# Designing a nanobody against an antibiotic biosynthesis monooxygenase

The target is an antibiotic biosynthesis monooxygenase from Actinomycetota: MHTVIVTLKAQPGKGQVIVDALAASLPDTRAYAGCKLVETYVDEDDPDTIILWEKWDERASQGTYMAWRGTQTPSPELAGALAAAPTFVHYTLKPGV

The starting binder is a nanobody: QVQLVESGGGLVQAGGSLRLSCAASRSDRIFKTMGWYRQAPGKQRELVADITSRRVTNYADSVKGRFTIARDNAKNTAYLQMNSLKPEDTAVYYCNAHDEGNWRQMLWGQGTQVTVSS

In silico complex, binder last:
């Protein structure tokens, strides 16, 4: 089981636009082979900062998904509301902590 | 224009070895991630291995212990050593480079055929 945290920074006042765009697109992500969980979180002190918490069966599955997503038409609503490219950070689970 | 130039593919007997190279031409940019994907006929292109500029490696479970990825940041080049090759490793191997967090920043090579005969 592999964890990725994706951070999305919205242009000022456009955090809800990001959330709405994600609601439309994340069902396809959840259906992709190897995806186990995707949850969306909004920073309580900054509504223009959004985090995705993702779980994949292995890290390579997320890489395969990202290559596939790169061949698809991007969401104009999502792309138009971002202030910067999303960041991706990969984590190792520490069992028993 | 940045291009990824692949080399080292070919035909090999099962149990044999090949070494793939991928150089990013006409760029002084160090990509955060370089690696290889592969695509067999009728299958989706899948990640085989990648490596970050800080040399953190990632492998598909199907190749762990047999393949080793490395990079030389000064030459803007990545290498994939493929040992103990199996017929199921037969595919077109595509070099990939990107900076994670940039939409549409994935660059692809033209692909090199790897064929593993029994």
């Amino acid at each position: 089981m592999h964890t990725v945290i994706v951070t999305l920074k919205a242009q000022p006042g456009k955090g809800q636009v990001i959330v709405d765009a994600l609601a439309a697109s994340l069902p396809d992500t959840r259906a992709y082979a190897g995806c186990k969980l995707v949850e969306t979180y909004v920073d309580e002190d900054d509504p223009d900062t959004i985090i995705l918490w993702e779980k994949w069966d292995e890290r390579a599955s997320q890489g395969t998904y990202m290559a596939w997503r790169g061949t698809q038409t991007p969401s104009p609503e999502l792309a138009g509301a971002l202030a910067a490219a999303p960041t991706f950070v990969h984590y190792t689970l520490k069992p028993g902590v | 224009q940045v291009q990824l130039v692949e080399s080292g593919g070919g035909l090999v007997q099962a149990g044999g070895s090949l070494r793939l190279s991928c150089a990013a031409s006409r760029s002084d940019r160090i990509f955060k991630t370089m690696g290889w994907y592969r695509q067999a006929p009728g299958k989706q292109r899948e990640l085989v291995a990648d490596i970050t500029s800080r040399r953190v490696t990632n492998y598909a479970d199907s190749v762990k212990g047999r393949f080793t990825i490395a990079r030389d940041n000064a030459k803007n080049t990545a290498y994939l050593q493929m040992n103990s090759l199996k017929p199921e490793d037969t595919a077109v191997y595509y070099c990939n480079a990107h900076d994670e967090g940039n939409w549409r920043q994935m660059l692809w090579g033209q692909g090199t055929q790897v064929t593993v005969s029994s």

The target site spans helix residues R59, A60, G63, T64, M66, A67 and W68, strand residues T87, F88 and H90, and loop residues Y32, E58, A85 and P86.

Numbering runs sequentially along each chain, without an antibody scheme. Each step edits the running best, initially the starting nanobody, which has no reliable placement on the target. Every structure and every effect on binding here is computed, not measured.

## Step 1

Q: Do G101->Y and M106->V, both in the CDR3 loop, compromise binding?

A: Yes, predicted binding suffers. A flexible glycine becomes aromatic and a methionine becomes short and branched, but neither design docks reliably enough to show why that matters.

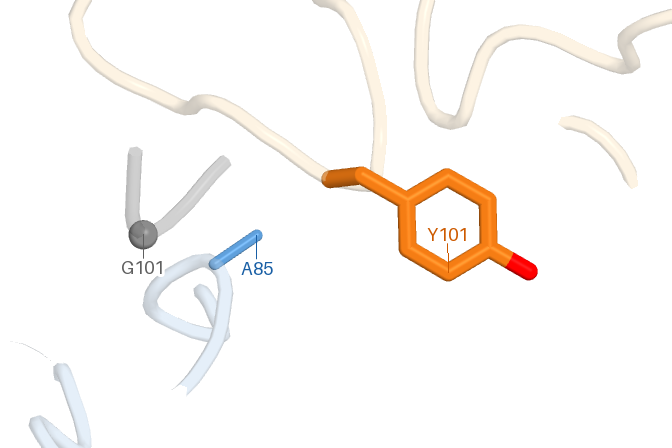
G101->Y near target A85, with the old binder overlaid on the new pose, old side chain gray, new orange and target blue. In every panel, a dashed line is a polar contact in that particular model; the text follows the consensus of the predictions, so the two can differ.

## Step 2

Q: If we swap in N58->D in CDR2, plus N102->D, W103->R and M106->I in CDR3, does the binder hold on differently?

A: Yes, it is predicted to lose hold. Charges arrive and a large aromatic ring leaves, though no dependable pose links either change to the loss.

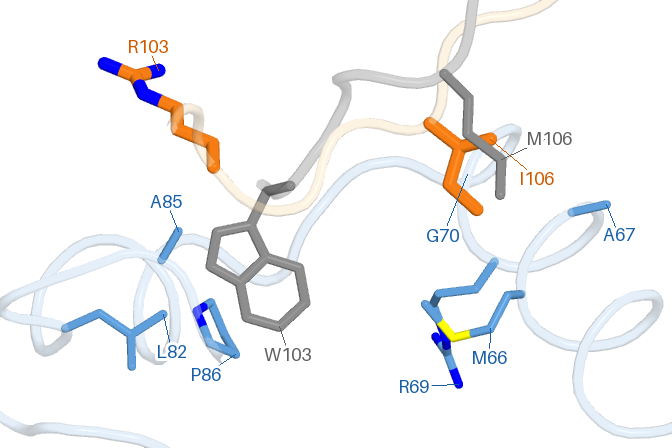
W103->R and M106->I near target M66, A67, R69 and P86.

## Step 3

Q: Is N58->R with G101->N a gain, a loss or neutral for binding?

A: A predicted loss. CDR2 gains a positive charge and CDR3 an amide, while their contacts remain uncertain.

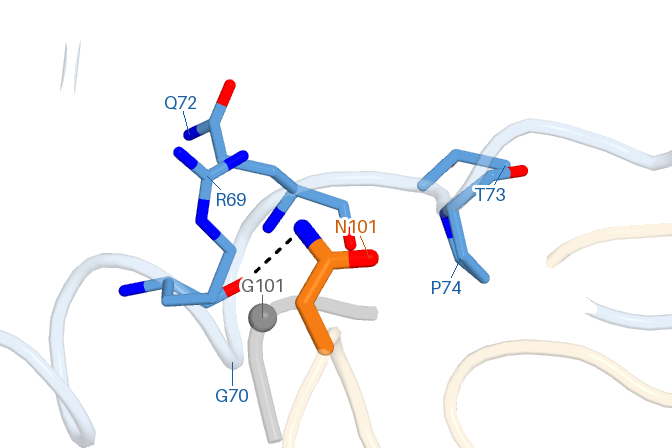
G101->N near target R69, G70 and P74, with the old binder overlaid.

## Step 4

Q: Suppose Y59->T, E100->A, G101->Q and W103->M are introduced. What happens to binding?

A: It is expected to weaken. CDR2 and CDR3 each give up an aromatic ring, but the placement is too doubtful to suggest a cause.

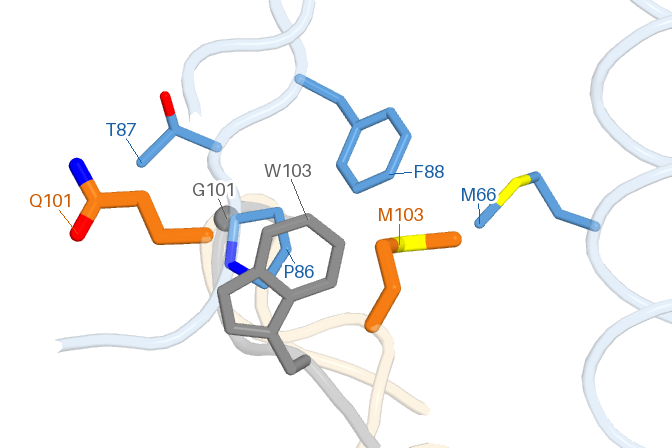
W103->M and G101->Q near target M66, P86 and F88, with the old binder overlaid.

## Step 5

Q: Would N58->W, Y59->N, E100->F and G101->A make the binder better?

A: Probably not; the prediction is worse. New aromatics in both loops still leave the binder without a settled position.

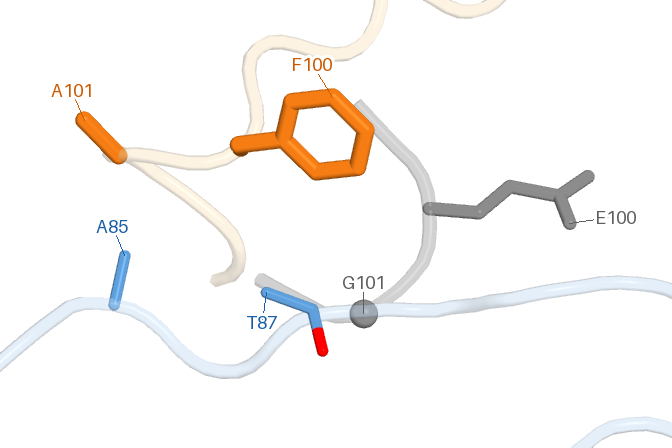
E100->F and G101->A near target A85 and T87, with the old binder overlaid.

## Step 6

Q: Do Y59->M, E100->R, N102->Y and W103->K compromise binding?

A: Yes, modelled binding weakens. CDR3 becomes more positive, with no trustworthy contacts to explain the result.

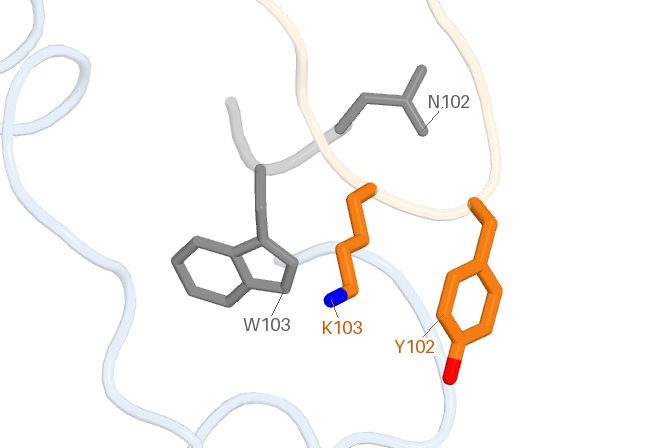
W103->K and N102->Y, with the old binder overlaid and no target residue close enough to draw.

## Step 7

Q: With Y59->V, G101->R, N102->D and M106->I swapped in, does the grip change?

A: Yes, the predicted grip loosens. Opposite charges now adjoin in CDR3, and the pose stays unresolved. The starting nanobody remains the running best.

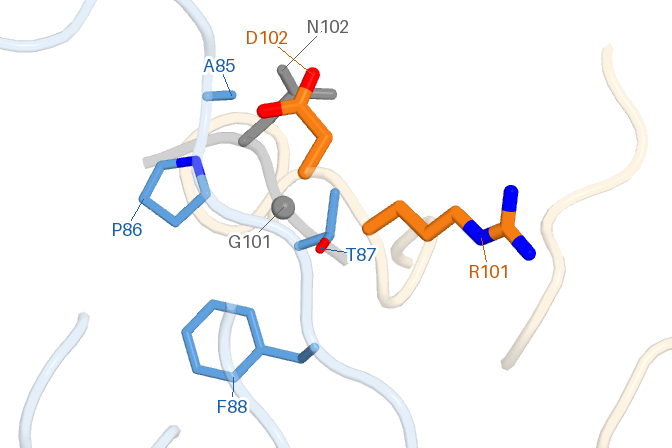
G101->R and N102->D near target A85, P86, T87 and F88.

## Step 8

Q: How would you label T57->P with N58->S in CDR2: gain, loss or neutral?

A: A large predicted gain, and both edits carry forward. The binder now takes a definite pose, with its S58 against target R59. Binder P57 makes no lasting contact, but proline restricts the backbone and may shape the loop. Neither edit can take the credit alone.

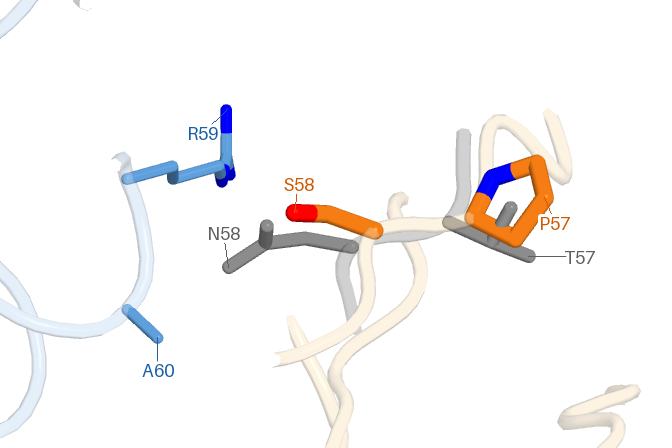
N58->S and T57->P near target R59 and A60.

## Step 9

Q: Suppose the binder takes Y59->D, E100->K, N102->R and R104->L. What follows?

A: Binding is predicted to weaken. Binder E100 forms a salt bridge with target R59, whereas lysine only grazes target T87 and F88, so the charge reversal is a plausible cost. Position 104 trades packing on target P74 for a brush with target A85. Position 59 loses its faint touch on target E58, and the new R102 only skims the surface.

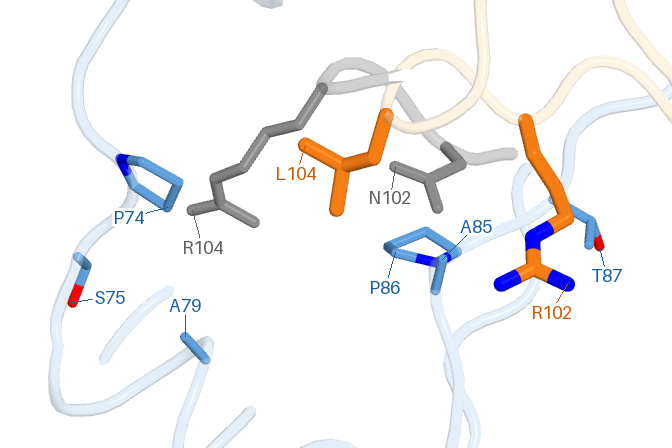
R104->L and N102->R near target P74, A85 and P86.

## Step 10

Q: Would S58->K and R104->K improve the binder?

A: Probably not; it is predicted to be far worse. The old residues rest against target R59 and P74 respectively, while the variant has no reliable pose. Lysine at 58 may repel target R59, though its effect cannot be separated from the other edit.

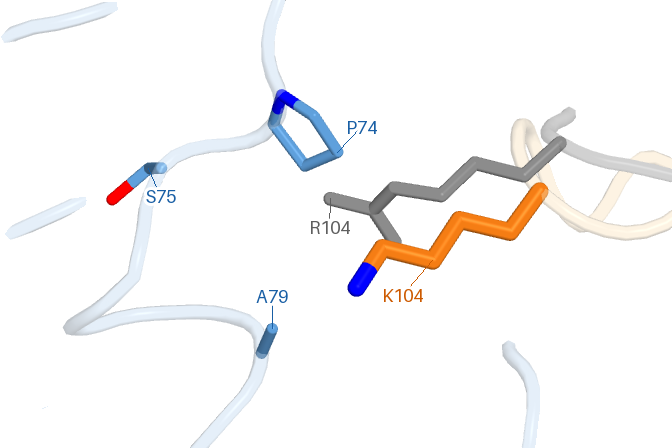
R104->K near target P74, S75 and A79.

## Step 11

Q: Is binding compromised by G101->Y and N102->D?

A: Yes, computed binding falls. Binder G101 lightly touches target A85, P86 and F88, and tyrosine packs against that F88. Position 102 makes no steady contact either way, but binder R104 leaves target P74. The added bulk may reshape CDR3, buying one contact at another's expense.

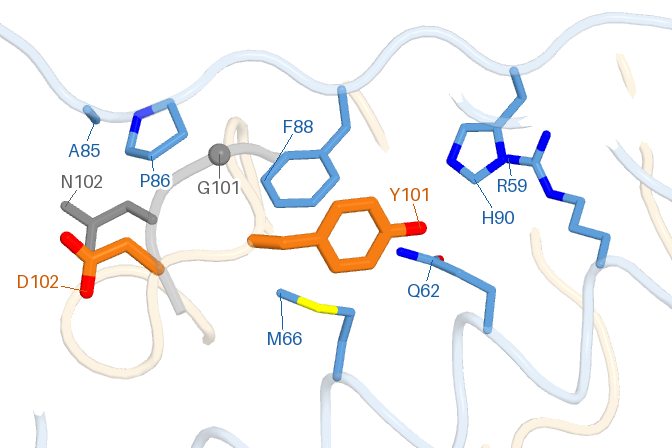
G101->Y and N102->D near target A85, P86 and F88.

## Step 12

Q: If we swap in R29->I, S58->N, N102->S and R104->F, does the hold change?

A: Yes, the predicted hold is far weaker. Position 58 still meets target R59, and position 29 in CDR1 stays off the target. Binder S102 grazes the patch around target P86, while position 104 shifts from target P74 to A85. Undoing the serine at 58 or moving CDR3 may matter, but these contacts hardly explain so large a drop.

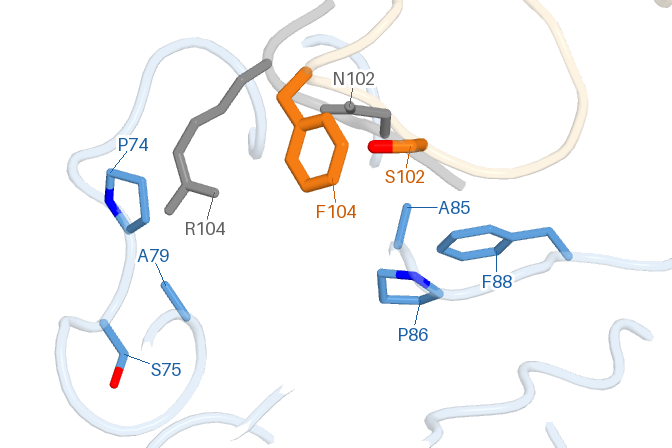
R104->F and N102->S near target P74, A85, P86 and F88.

## Step 13

Q: Do D50->G, S58->G, Y59->D and G101->P amount to a gain, a loss or neither?

A: A large predicted loss, and the pose becomes uncertain. The edits remove both the D50 carboxylate that pairs with target R59 and the serine that packs against it. The old residues at 59 and 101 make only slight contacts. Losing the salt bridge is a likely cause, although glycines and proline could also distort the loops.

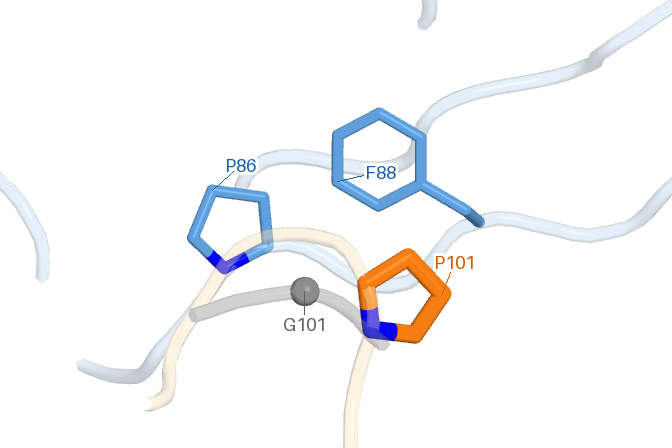
G101->P near target P86 and F88, with the variant laid onto the earlier pose.

## Step 14

Q: Suppose CDR3 receives E100->H, W103->E, R104->Y and M106->W. What happens to binding?

A: Little change is predicted. Position 100 loses its salt bridge to target R59, while position 103 gives up target F88 and forms a salt bridge with target R69. Binder Y104 keeps target P74 and hydrogen-bonds to the backbone of target R69 and Q72, and binder W106 sits more fully on target M66.

Elsewhere, binder E46 reaches target T64, and binder Q44 loses its hydrogen bond to target Y32. Gains and losses seem to cancel, and the edits are not kept.

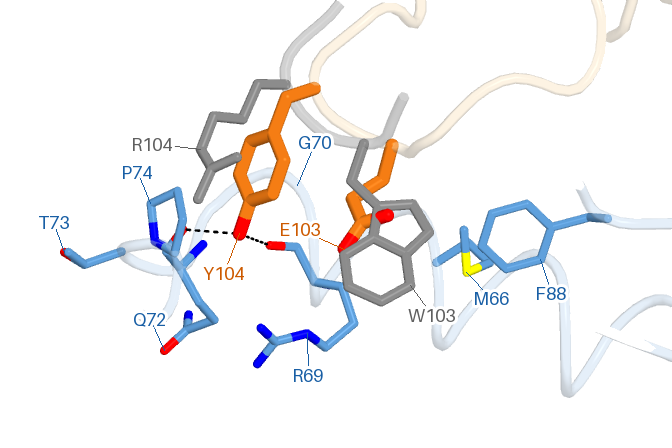
W103->E and R104->Y near target M66, R69, Q72, P74 and F88.

## Step 15

Q: Would T33->Y, S58->Y, H98->N and R104->Y make a better binder?

A: Probably, yes; the prediction improves and all four carry forward. In CDR1, Y33 reaches target R59, which threonine does not. Binder Y58 keeps the packing on that arginine, adds target A60, and hydrogen-bonds to target E58 and the A60 backbone.

Tyrosine plausibly suits this patch because it offers a flat ring for packing and a hydroxyl for polar partners. Position 98 stays out of contact and position 104 stays on target P74, but no edit is tested alone.

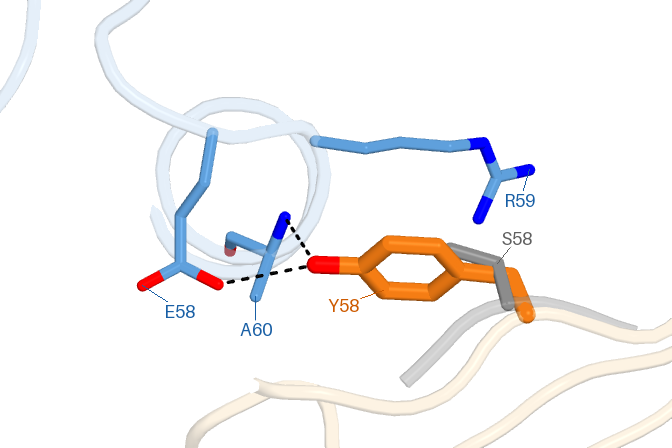
S58->Y near target E58, R59 and A60.

## Step 16

Q: Do D28->I, T52->S, D99->N and Q105->K compromise binding?

A: They don't; predicted binding strengthens, and all four join the running best. None of the new residues, spread across the three CDRs, steadily touches the target, and position 105 loses a faint contact with target A85. Binder Y33 gains target H90, while binder Q44 loses its bond to target Y32. The benefit may be indirect, through loop shape or reduced negative charge.

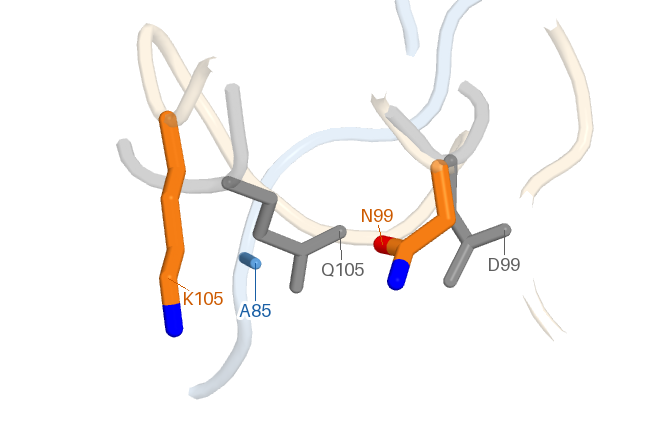
Q105->K and D99->N with target A85.

## Step 17

Q: If R29->S and V56->I are swapped in, does the binder hold on any differently?

A: Not really; the prediction is about the same. These CDR1 and CDR2 positions lack steady target contacts before and after, which may explain their tolerance. The running best stays.

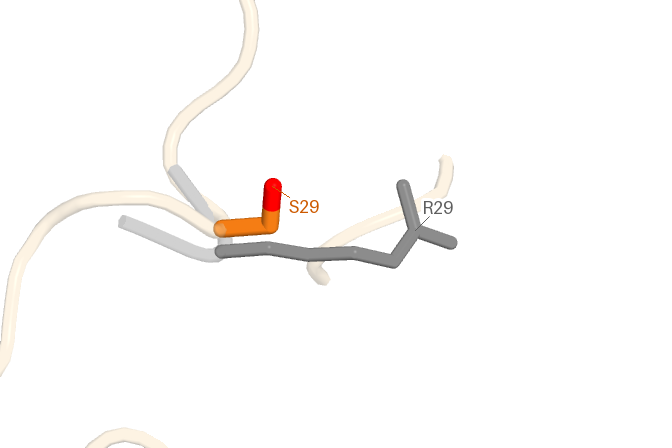
R29->S, with no target residue close enough to draw.

## Step 18

Q: Is the variant with Y33->F, Y58->F, N102->G and W103->Y a gain, a loss or neutral?

A: A predicted loss. Both phenylalanines preserve the packing, but without a hydroxyl, position 58 loses its hydrogen bonds to target E58 and A60. Binder D61 also stops packing on target E58. Position 103 keeps target F88 but exchanges target P86 for R69 and G70, and position 102 remains marginal. The missing bonds are a reasonable explanation, though CDR3 may contribute.

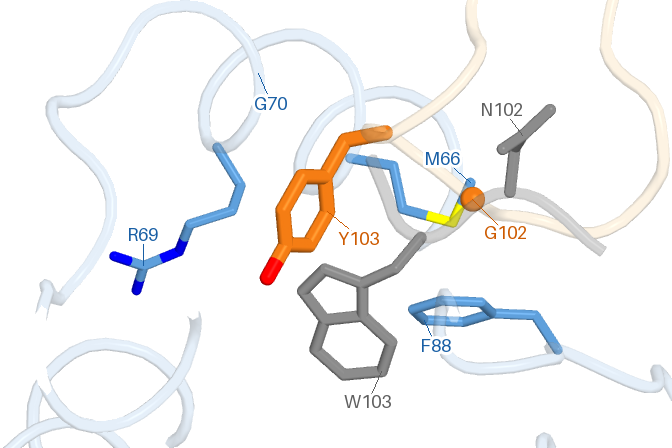
W103->Y and N102->G near target M66, R69, G70 and F88, with the old binder overlaid.

## The overall best

The design from step 16 is the best, with a confidently modelled interface and far better predicted binding than the start. It carries D28->I, T33->Y, T52->S, T57->P, N58->Y (by way of serine), H98->N, D99->N, R104->Y and Q105->K.

Its sequence is: QVQLVESGGGLVQAGGSLRLSCAASRSIRIFKYMGWYRQAPGKQRELVADISSRRVPYYADSVKGRFTIARDNAKNTAYLQMNSLKPEDTAVYYCNANNEGNWYKMLWGQGTQVTVSS

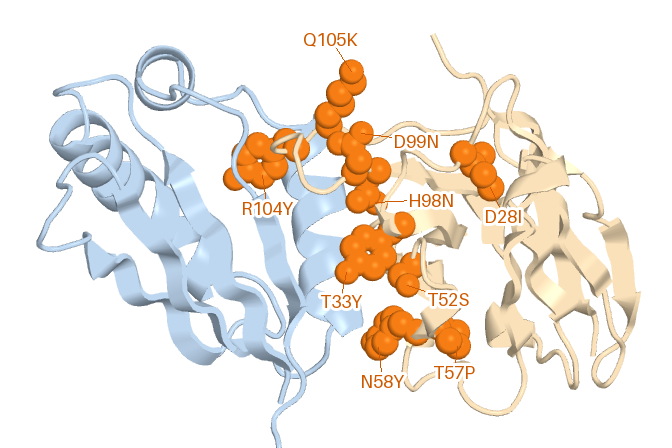
The final complex, with the target pale blue, the binder pale orange and side chains that differ from the start as orange spheres.

## What this target wants

The predictions favor surrounding target R59 with an acid and aromatic rings. Binder D50 supplies the salt bridge, while binder Y33 and Y58 pack against the arginine. At position 58, tyrosine also bonds to target E58 and the A60 backbone, and the neighboring proline may support the loop.

The favored design covers the nonpolar surface with large hydrophobic side chains: binder W103 on target P86 and F88, binder M106 on target M66, and binder W108 on target A67. The framework takes part too. Its Y37, E46 and L47 line the target helix around G63 and T64, and its D61 makes a backbone hydrogen bond to target E58 despite their like charges.

The predictions disfavor variants that remove the acid at binder position 50, put lysine or phenylalanine at 58, make 100 positive or replace G101. Each of those changes comes with other edits, so they are cautions about combinations, and their individual effects remain uncertain.